The starting design was a 63-residue, three-helix minibinder set against the glycerol operon regulatory protein of Marinococcus.

Target sequence: MNTNGTVQSVDRALRIIDLLAEAPEGMGVTELANRLNVSKSTVHRLLASLLQKGYVKQGNERDVYTLGFTFMEMGERVAESIDVRKAAGDIIHDLAKATASTVHLVQLEGAQVVYIDKVETYARLRLFSRVGRKAPLYCTGVGKALLAFQPPHVQDKLLGEQEMIRHTPHTITSKEAMMPELDKIAQEGVAYDREEHELGVTCVAAPIFDFHRRAVAAVSVTMPHMNAETIDWEKTVLQVQRAAVSISRELGH

Starting binder: SNDEILFKFALGIMYKFIKDLSPEALKEFEKEVYRLVIKGLFSSFDDYFDKAQAKVEELKRRQ

Predicted structure:
Amino acid sequence: MNTNGTVQSVDRALRIIDLLAEAPEGMGVTELANRLNVSKSTVHRLLASLLQKGYVKQGNERDVYTLGFTFMEMGERVAESIDVRKAAGDIIHDLAKATASTVHLVQLEGAQVVYIDKVETYARLRLFSRVGRKAPLYCTGVGKALLAFQPPHVQDKLLGEQEMIRHTPHTITSKEAMMPELDKIAQEGVAYDREEHELGVTCVAAPIFDFHRRAVAAVSVTMPHMNAETIDWEKTVLQVQRAAVSISRELGH
Amino acid sequence: SNDEILFKFALGIMYKFIKDLSPEALKEFEKEVYRLVIKGLFSSFDDYFDKAQAKVEELKRRQ
Repeated sequence: MNTNGTVQSVDRALRIIDLLAEAPEGMGVTELANRLNVSKSTVHRLLASLLQKGYVKQGNERDVYTLGFTFMEMGERVAESIDVRKAAGDIIHDLAKATASTVHLVQLEGAQVVYIDKVETYARLRLFSRVGRKAPLYCTGVGKALLAFQPPHVQDKLLGEQEMIRHTPHTITSKEAMMPELDKIAQEGVAYDREEHELGVTCVAAPIFDFHRRAVAAVSVTMPHMNAETIDWEKTVLQVQRAAVSISRELGH
Repeated sequence: SNDEILFKFALGIMYKFIKDLSPEALKEFEKEVYRLVIKGLFSSFDDYFDKAQAKVEELKRRQ
């Protein structure tokens, strides 16, 4: 029974989209009907609406559906509306070049970060960081940078909204253990993620402030943990901090 | 306040250069950073950094 403002047909259509997003080879009507626990006729009607708007597409030789090109257009419209992404512009490309490392740009969204831009330098490192994807605040460098520069009541709220799941042996999994970490980040003006989200991955991040002087975004460099042992951290930290300040100034800071 | 949070970030950028200053010198440095950042008296990261470093060097000479 749907209550409190949800519409069953909309929920089912969105569920189809989610299922297809996880299946790059696509799904047919029978599999979708089984996954949704609804009739094939219901799936056919839902797919018809999605087809008409280009949110799904269908192959000629098989009754298999995949995500359609309308999502590409919508993604570009969303990206164009993100002030931080626009402000970052060439700054994150310059940072990636200067550090020879993957650069991430994220925005705070609820109690998570959303990856809003990314510059990859080399292909050896495969990361969870697809643009549009969400990640936790407590176990990412960008998330901890954002947390450390929030007012205390906002920190408390954000940390209270999610269970801190252990992703690696290095993940900080309690509020009590996190608070000293955030204090250190605030003291040093930089956040590290040393294999806390993914083994073999190290990142360093700094916060970005908007026109109202609120920490709303973060920028980071990310590298294989093995590379972290041979780099000049003093220089790298300053390069990340410089990028963060430059982006903040483009936002009117 | 947002001003104090931003001020803390600006101090953090300089952390490695100020951690060994006397309490009196650190207080004077904090006043200079507050003035630079809150009043917007710098044109870029490098301008801020250079001004802040110059103040650290001045304070160290007084020891």

Nothing here was measured: every structure and every effect on binding is a prediction.

On the binder's first helix, I5, L6 and F9 gathered around target F209, N2 and D3 met target R213, and I13 and Y15 made contact further along. The second helix also reached target R213, and the following loop met target R249. On the third helix, F45, D46 and F49 faced the target helix bearing L238, Q241, R242 and V245. All substitutions were made in the binder.

F17Y added a hydroxyl to a first-helix ring that had no consistent target contact. When it was introduced, predicted binding declined. Y17 formed a hydrogen bond to target E234, which may not have repaid the cost of taking both polar groups out of water.

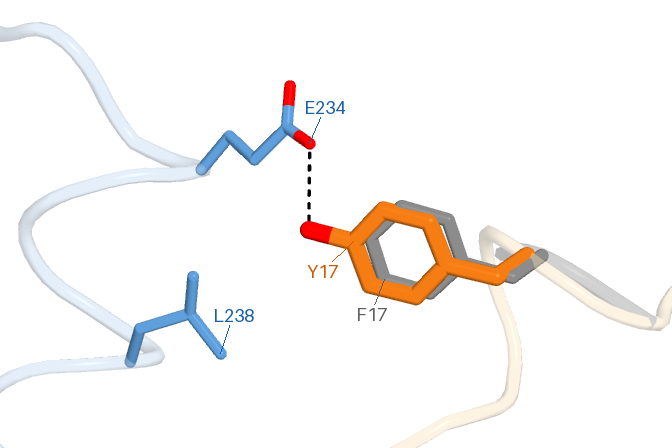
F17Y beside target E234 and L238, with the old side chain gray, the new one orange and target residues blue. In every panel, a dashed line is a polar contact in that particular model; the discussion ignores those that don't recur across predictions.

I13S replaced the first-helix isoleucine resting against target Q241. The computed result was a severe impairment. The mutant could not be placed reliably on the target, suggesting that a small polar side chain could not replace the isoleucine's nonpolar bulk.

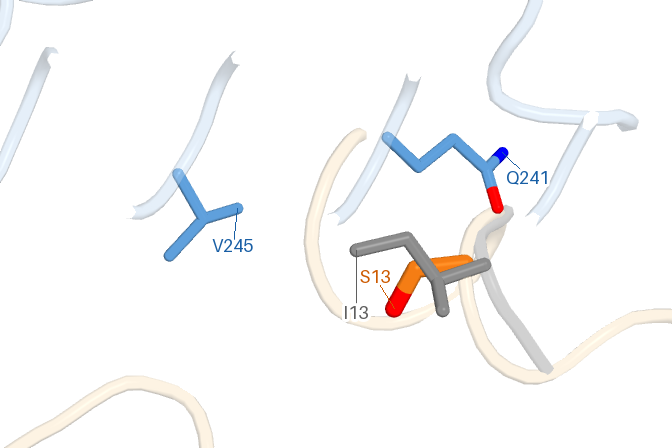
I13S with target Q241 and V245.

I5Q changed a first-helix residue touching target F149, Q150, P151 and F209. With it in place, predicted binding was about the same as for the starting design, which was retained. Glutamine kept all those partners except F209, so the site seemed to tolerate some polarity.

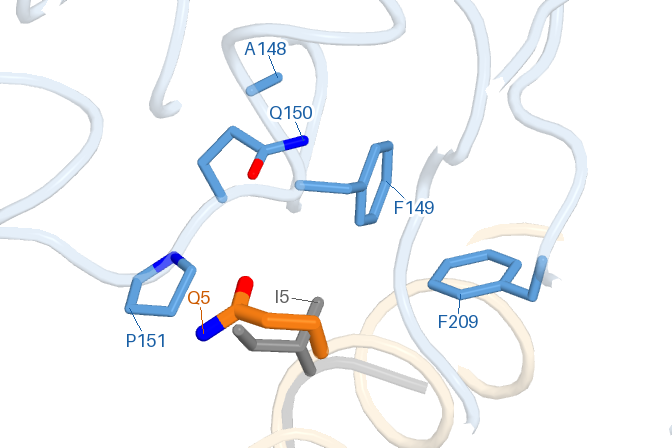
I5Q with target F149, Q150, P151 and F209.

F45Y altered the third-helix ring lying against target Q241, R242 and V245. This mutant was predicted to bind far more weakly. No dependable bound arrangement emerged, perhaps because the added hydroxyl lacked room or a partner in a spot suited to nonpolar packing.

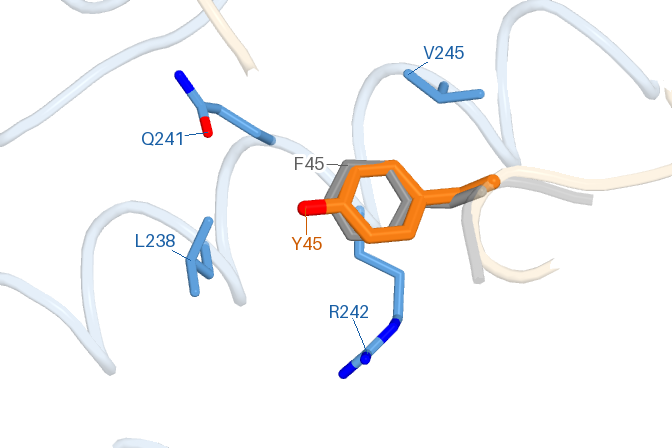
F45Y with target L238, Q241, R242 and V245.

I38M changed a second-helix residue whose backbone hydrogen-bonded to target R213. Binding was expected to stay about the same, and the substitution was not kept. M38 only grazed R213, hinting that the bond contributed little.

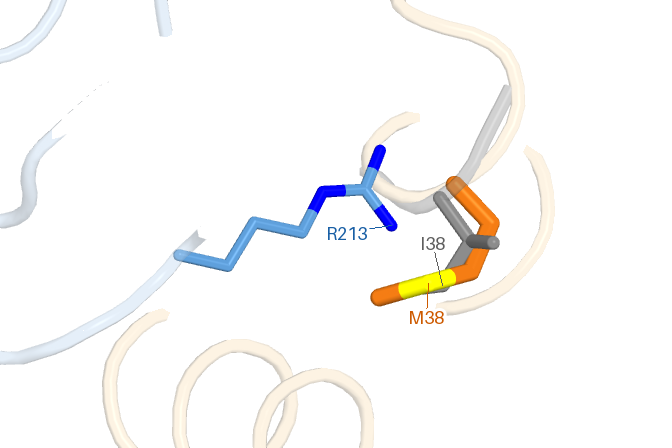
I38M beside target R213.

N2D put a charge near the start of the first helix, where asparagine hydrogen-bonded to the backbone of target H212 and leaned on R213. It was predicted to make a much poorer binder. The model gave no trustworthy placement. Aspartate cannot donate a side-chain hydrogen bond, and its charge may have been unwelcome near a backbone carbonyl, despite the neighboring arginines.

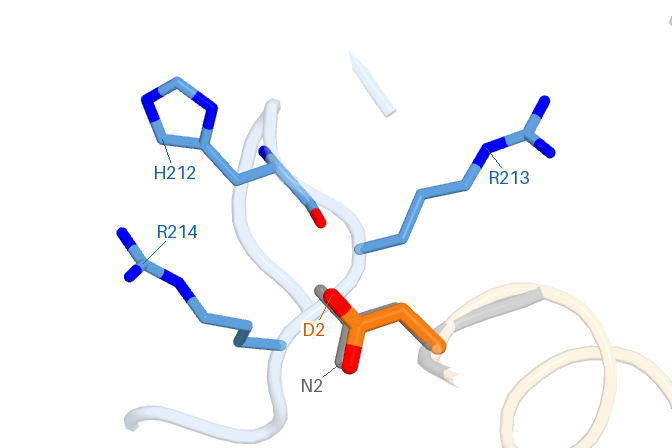
N2D with target H212, R213 and R214.

Y15S removed a first-helix ring that lay against target Q187 and E188. When it was introduced, predicted binding improved, and this mutant became the best design so far. Serine only brushed those residues, while binder F42 gained contact with target V245. Losing the bulky ring may have let the binder settle more comfortably.

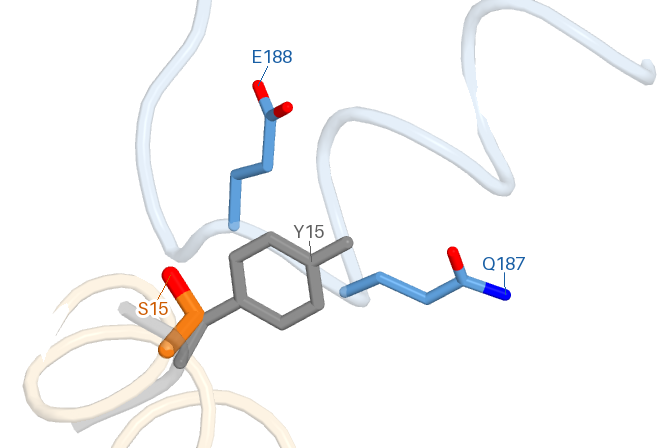
Y15S with target Q187 and E188.

F17D was made in the Y15S design, where F17 rested on target L238. The prediction was a large impairment. Aspartate found no lasting partner, and binder F42 lost target V245. Together with F17Y, this suggested a preference for a purely nonpolar side chain here.

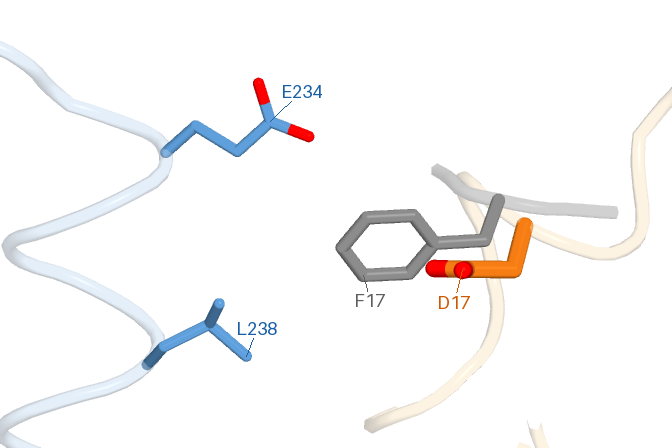
F17D with target E234 and L238.

L41E changed a loop residue that made no regular contact with the target. With it in place, computed binding was stronger than for the best design so far, so Y15S+L41E went forward. E41 also stayed clear of the target, but binder F42 exchanged its contact with target V245 for a backbone hydrogen bond to target R249, as seen at the start. A loop adjustment or longer-range attraction to the target's arginines might explain the gain, though the contacts did not settle it.

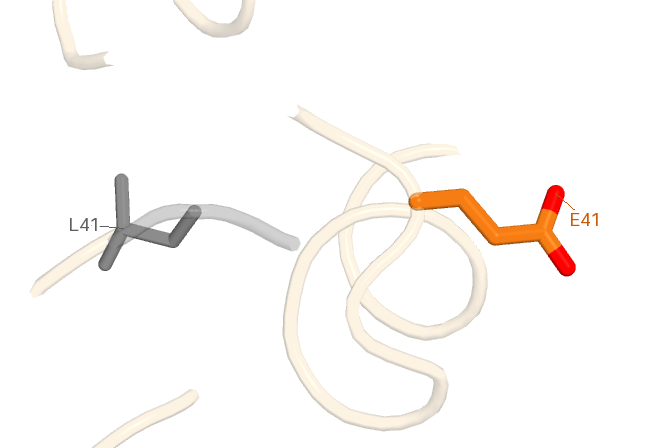
L41E, with the old binder superimposed on the new pose.

I13N put an amide in place of the isoleucine touching target Q241. This mutant was predicted to bind much more weakly than the best design so far. As with serine, no reliable pose was found, again pointing to a need for nonpolar packing.

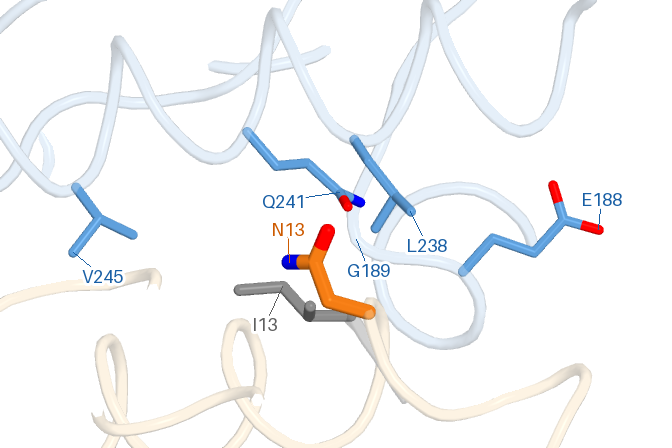
I13N superimposed on the earlier design's pose, with target E188, G189, L238, Q241 and V245.

A10Y enlarged a first-helix alanine that had no stable target contact. Binding was expected to improve, making Y15S+L41E+A10Y the best design so far. Tyrosine lay against target V245 and H253 and hydrogen-bonded to H253, although binder S43 lost its backbone bond to target R249. The ring probably filled unused space while finding a polar partner there.

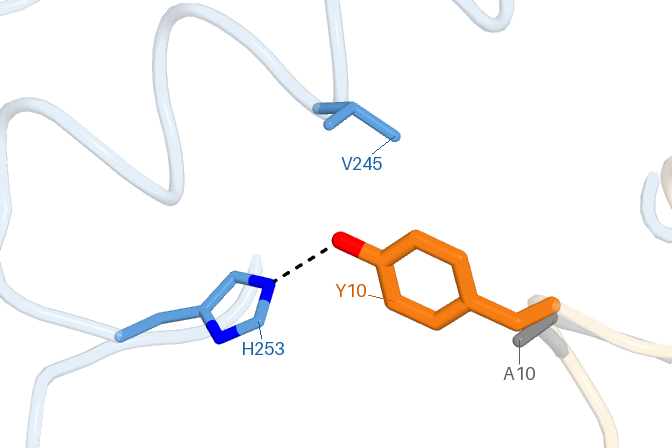
A10Y with target V245 and H253.

G12Q added a side chain where the first helix skimmed target A186, Q187, E188 and G189. It was predicted to leave a far poorer binder. Glutamine contacted Q187, E188 and G189 and hydrogen-bonded to the E188 backbone, while binder I38 gained packing against target R213. However, binder N2 lost its bond to target H212, and binder F9 lost target V245. The extra bulk probably levered the helix out of position, so that new local contacts came at the expense of the overall fit.

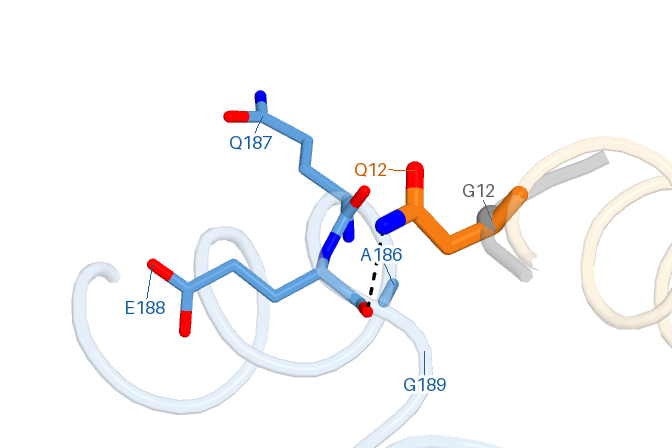
G12Q with target A186, Q187, E188 and G189.

I5V shortened the residue then touching target F149, Q150 and P151. When it was introduced, predicted binding held steady, and I5 was retained. Valine contacted target F149, P151 and F209, and binder F9 picked up target A206. As with glutamine, the site appeared forgiving.

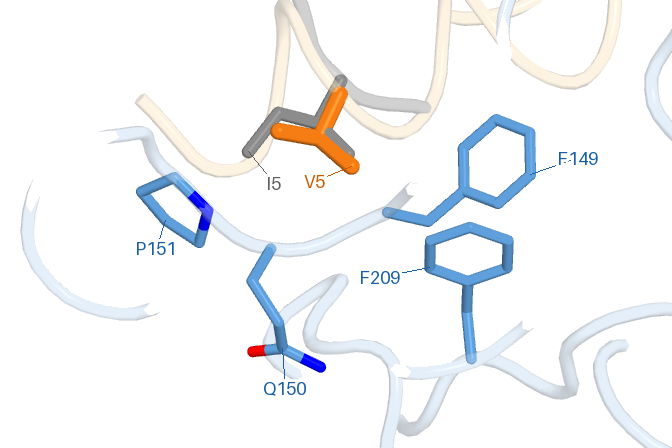
I5V with target F149, Q150, P151 and F209.

F45D swapped the ring against target Q241, R242 and V245 for a short acid. The computed outcome was an impairment. D45 held no consistent contact, although binder F49 now reached target R242. A negative charge apparently could not make up for the ring's packing, even at a site bordered by arginine.

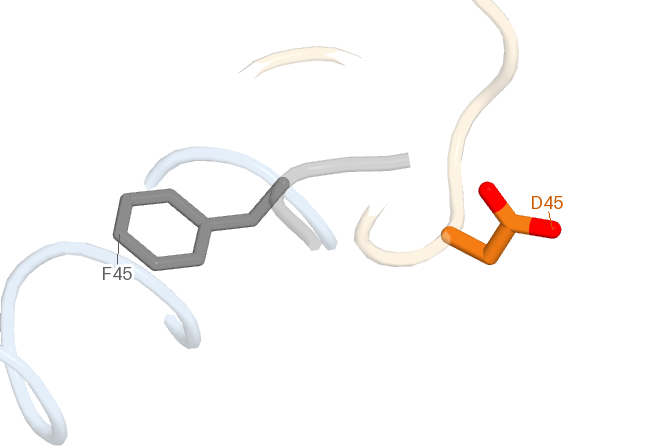
F45D, with the old binder superimposed on the new pose.

Q53K added a positive charge at a third-helix position with no persistent target contact. With it in place, modelled binding was about the same, and it was not carried forward. Binder F9 gained target A206, but the lysine itself stayed off the interface, probably explaining the lack of effect.

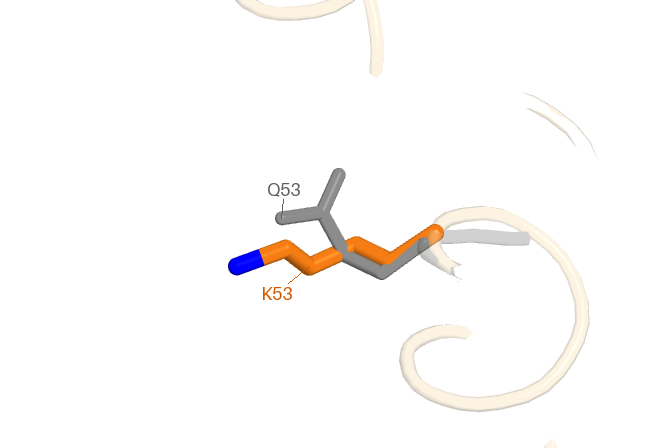
Q53K on the binder.

N2Y replaced the asparagine that bonded to the backbone of target H212 and touched R213. This mutant was predicted to bind about as strongly as the best design so far, which stayed unchanged. Tyrosine gave up the bond but lay against target P151, R213 and R214. Packing seemed able to stand in for that bond, so the N2D penalty may have come from the charge or from losing the bond without compensation.

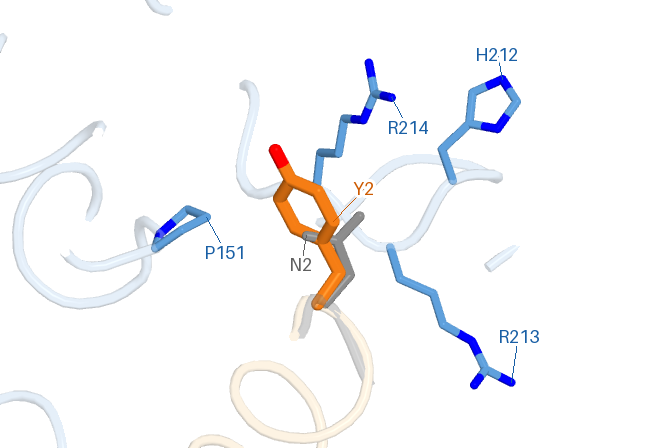
N2Y with target P151, H212, R213 and R214.

S43M lengthened a loop residue in glancing contact with target R249. Binding was expected to stay about the same, and serine was kept. Methionine likewise only brushed R249, so its extra length apparently found nothing useful.

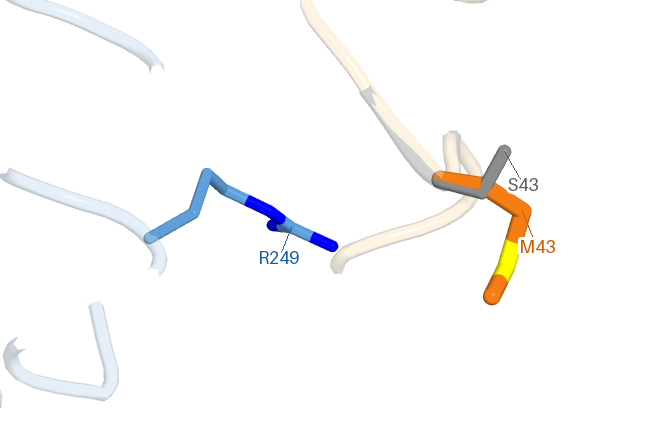
S43M beside target R249.

I13N was tried again, now alongside Y10, with the isoleucine still resting on target Q241. Against the best design so far, it was predicted to make a poorer binder. This time asparagine could be placed, touching and hydrogen-bonding to Q241, yet that bond seemed a poor exchange for nonpolar bulk. The penalty was milder than before, perhaps because Y10 helped hold the helix in place.

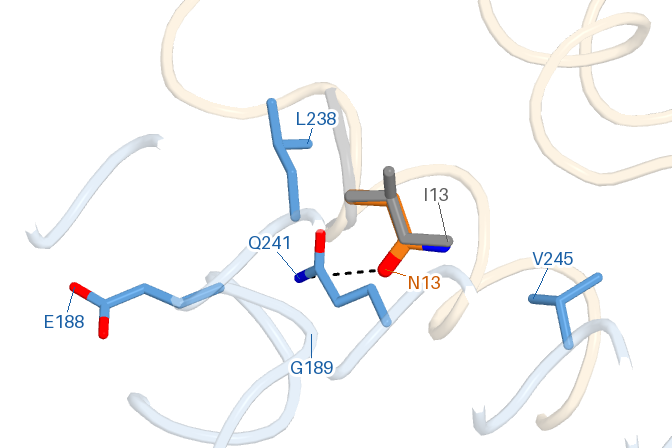
I13N with target E188, G189, L238, Q241 and V245.

The best design overall was A10Y+Y15S+L41E. It was predicted to bind far better than the starting design, and its interface was modelled with confidence.

Final binder: SNDEILFKFYLGIMSKFIKDLSPEALKEFEKEVYRLVIKGEFSSFDDYFDKAQAKVEELKRRQ

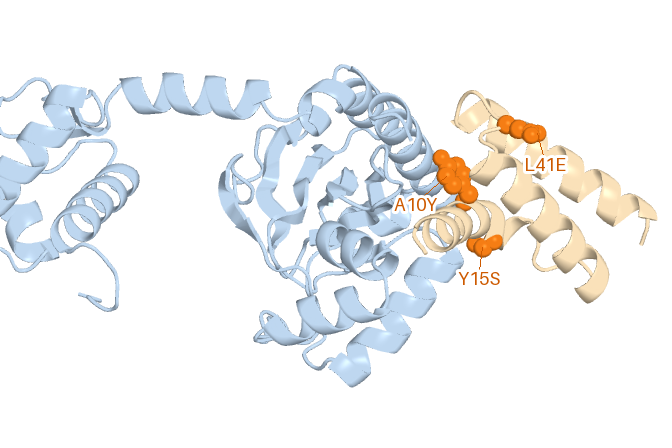
The final complex, with the target pale blue, the binder pale orange and the side chains changed by A10Y+Y15S+L41E as orange spheres.

For this target, the predictions favored a largely nonpolar binder face, with isoleucine at 13 against target Q241, phenylalanine at 45 against target Q241, R242 and V245, and phenylalanine at 17. Tyrosine at 10 extended that face to target H253. Binder L6 and F9 around target F209, F49 on target L238, and the salt bridges from D3 to target R213 and D46 to target R242 persisted but were never tested by substitution.

The predictions also favored small residues, glycine at 12 and serine at 15, opposite target Q187 and E188, and glutamate at loop position 41. Position 2 accepted asparagine or tyrosine, and positions 5, 38, 43 and 53 tolerated the substitutions tried. They disfavored added bulk at 12, aspartate at 2, and greater polarity at 13, 17 or 45, even where the new side chain gained a hydrogen bond.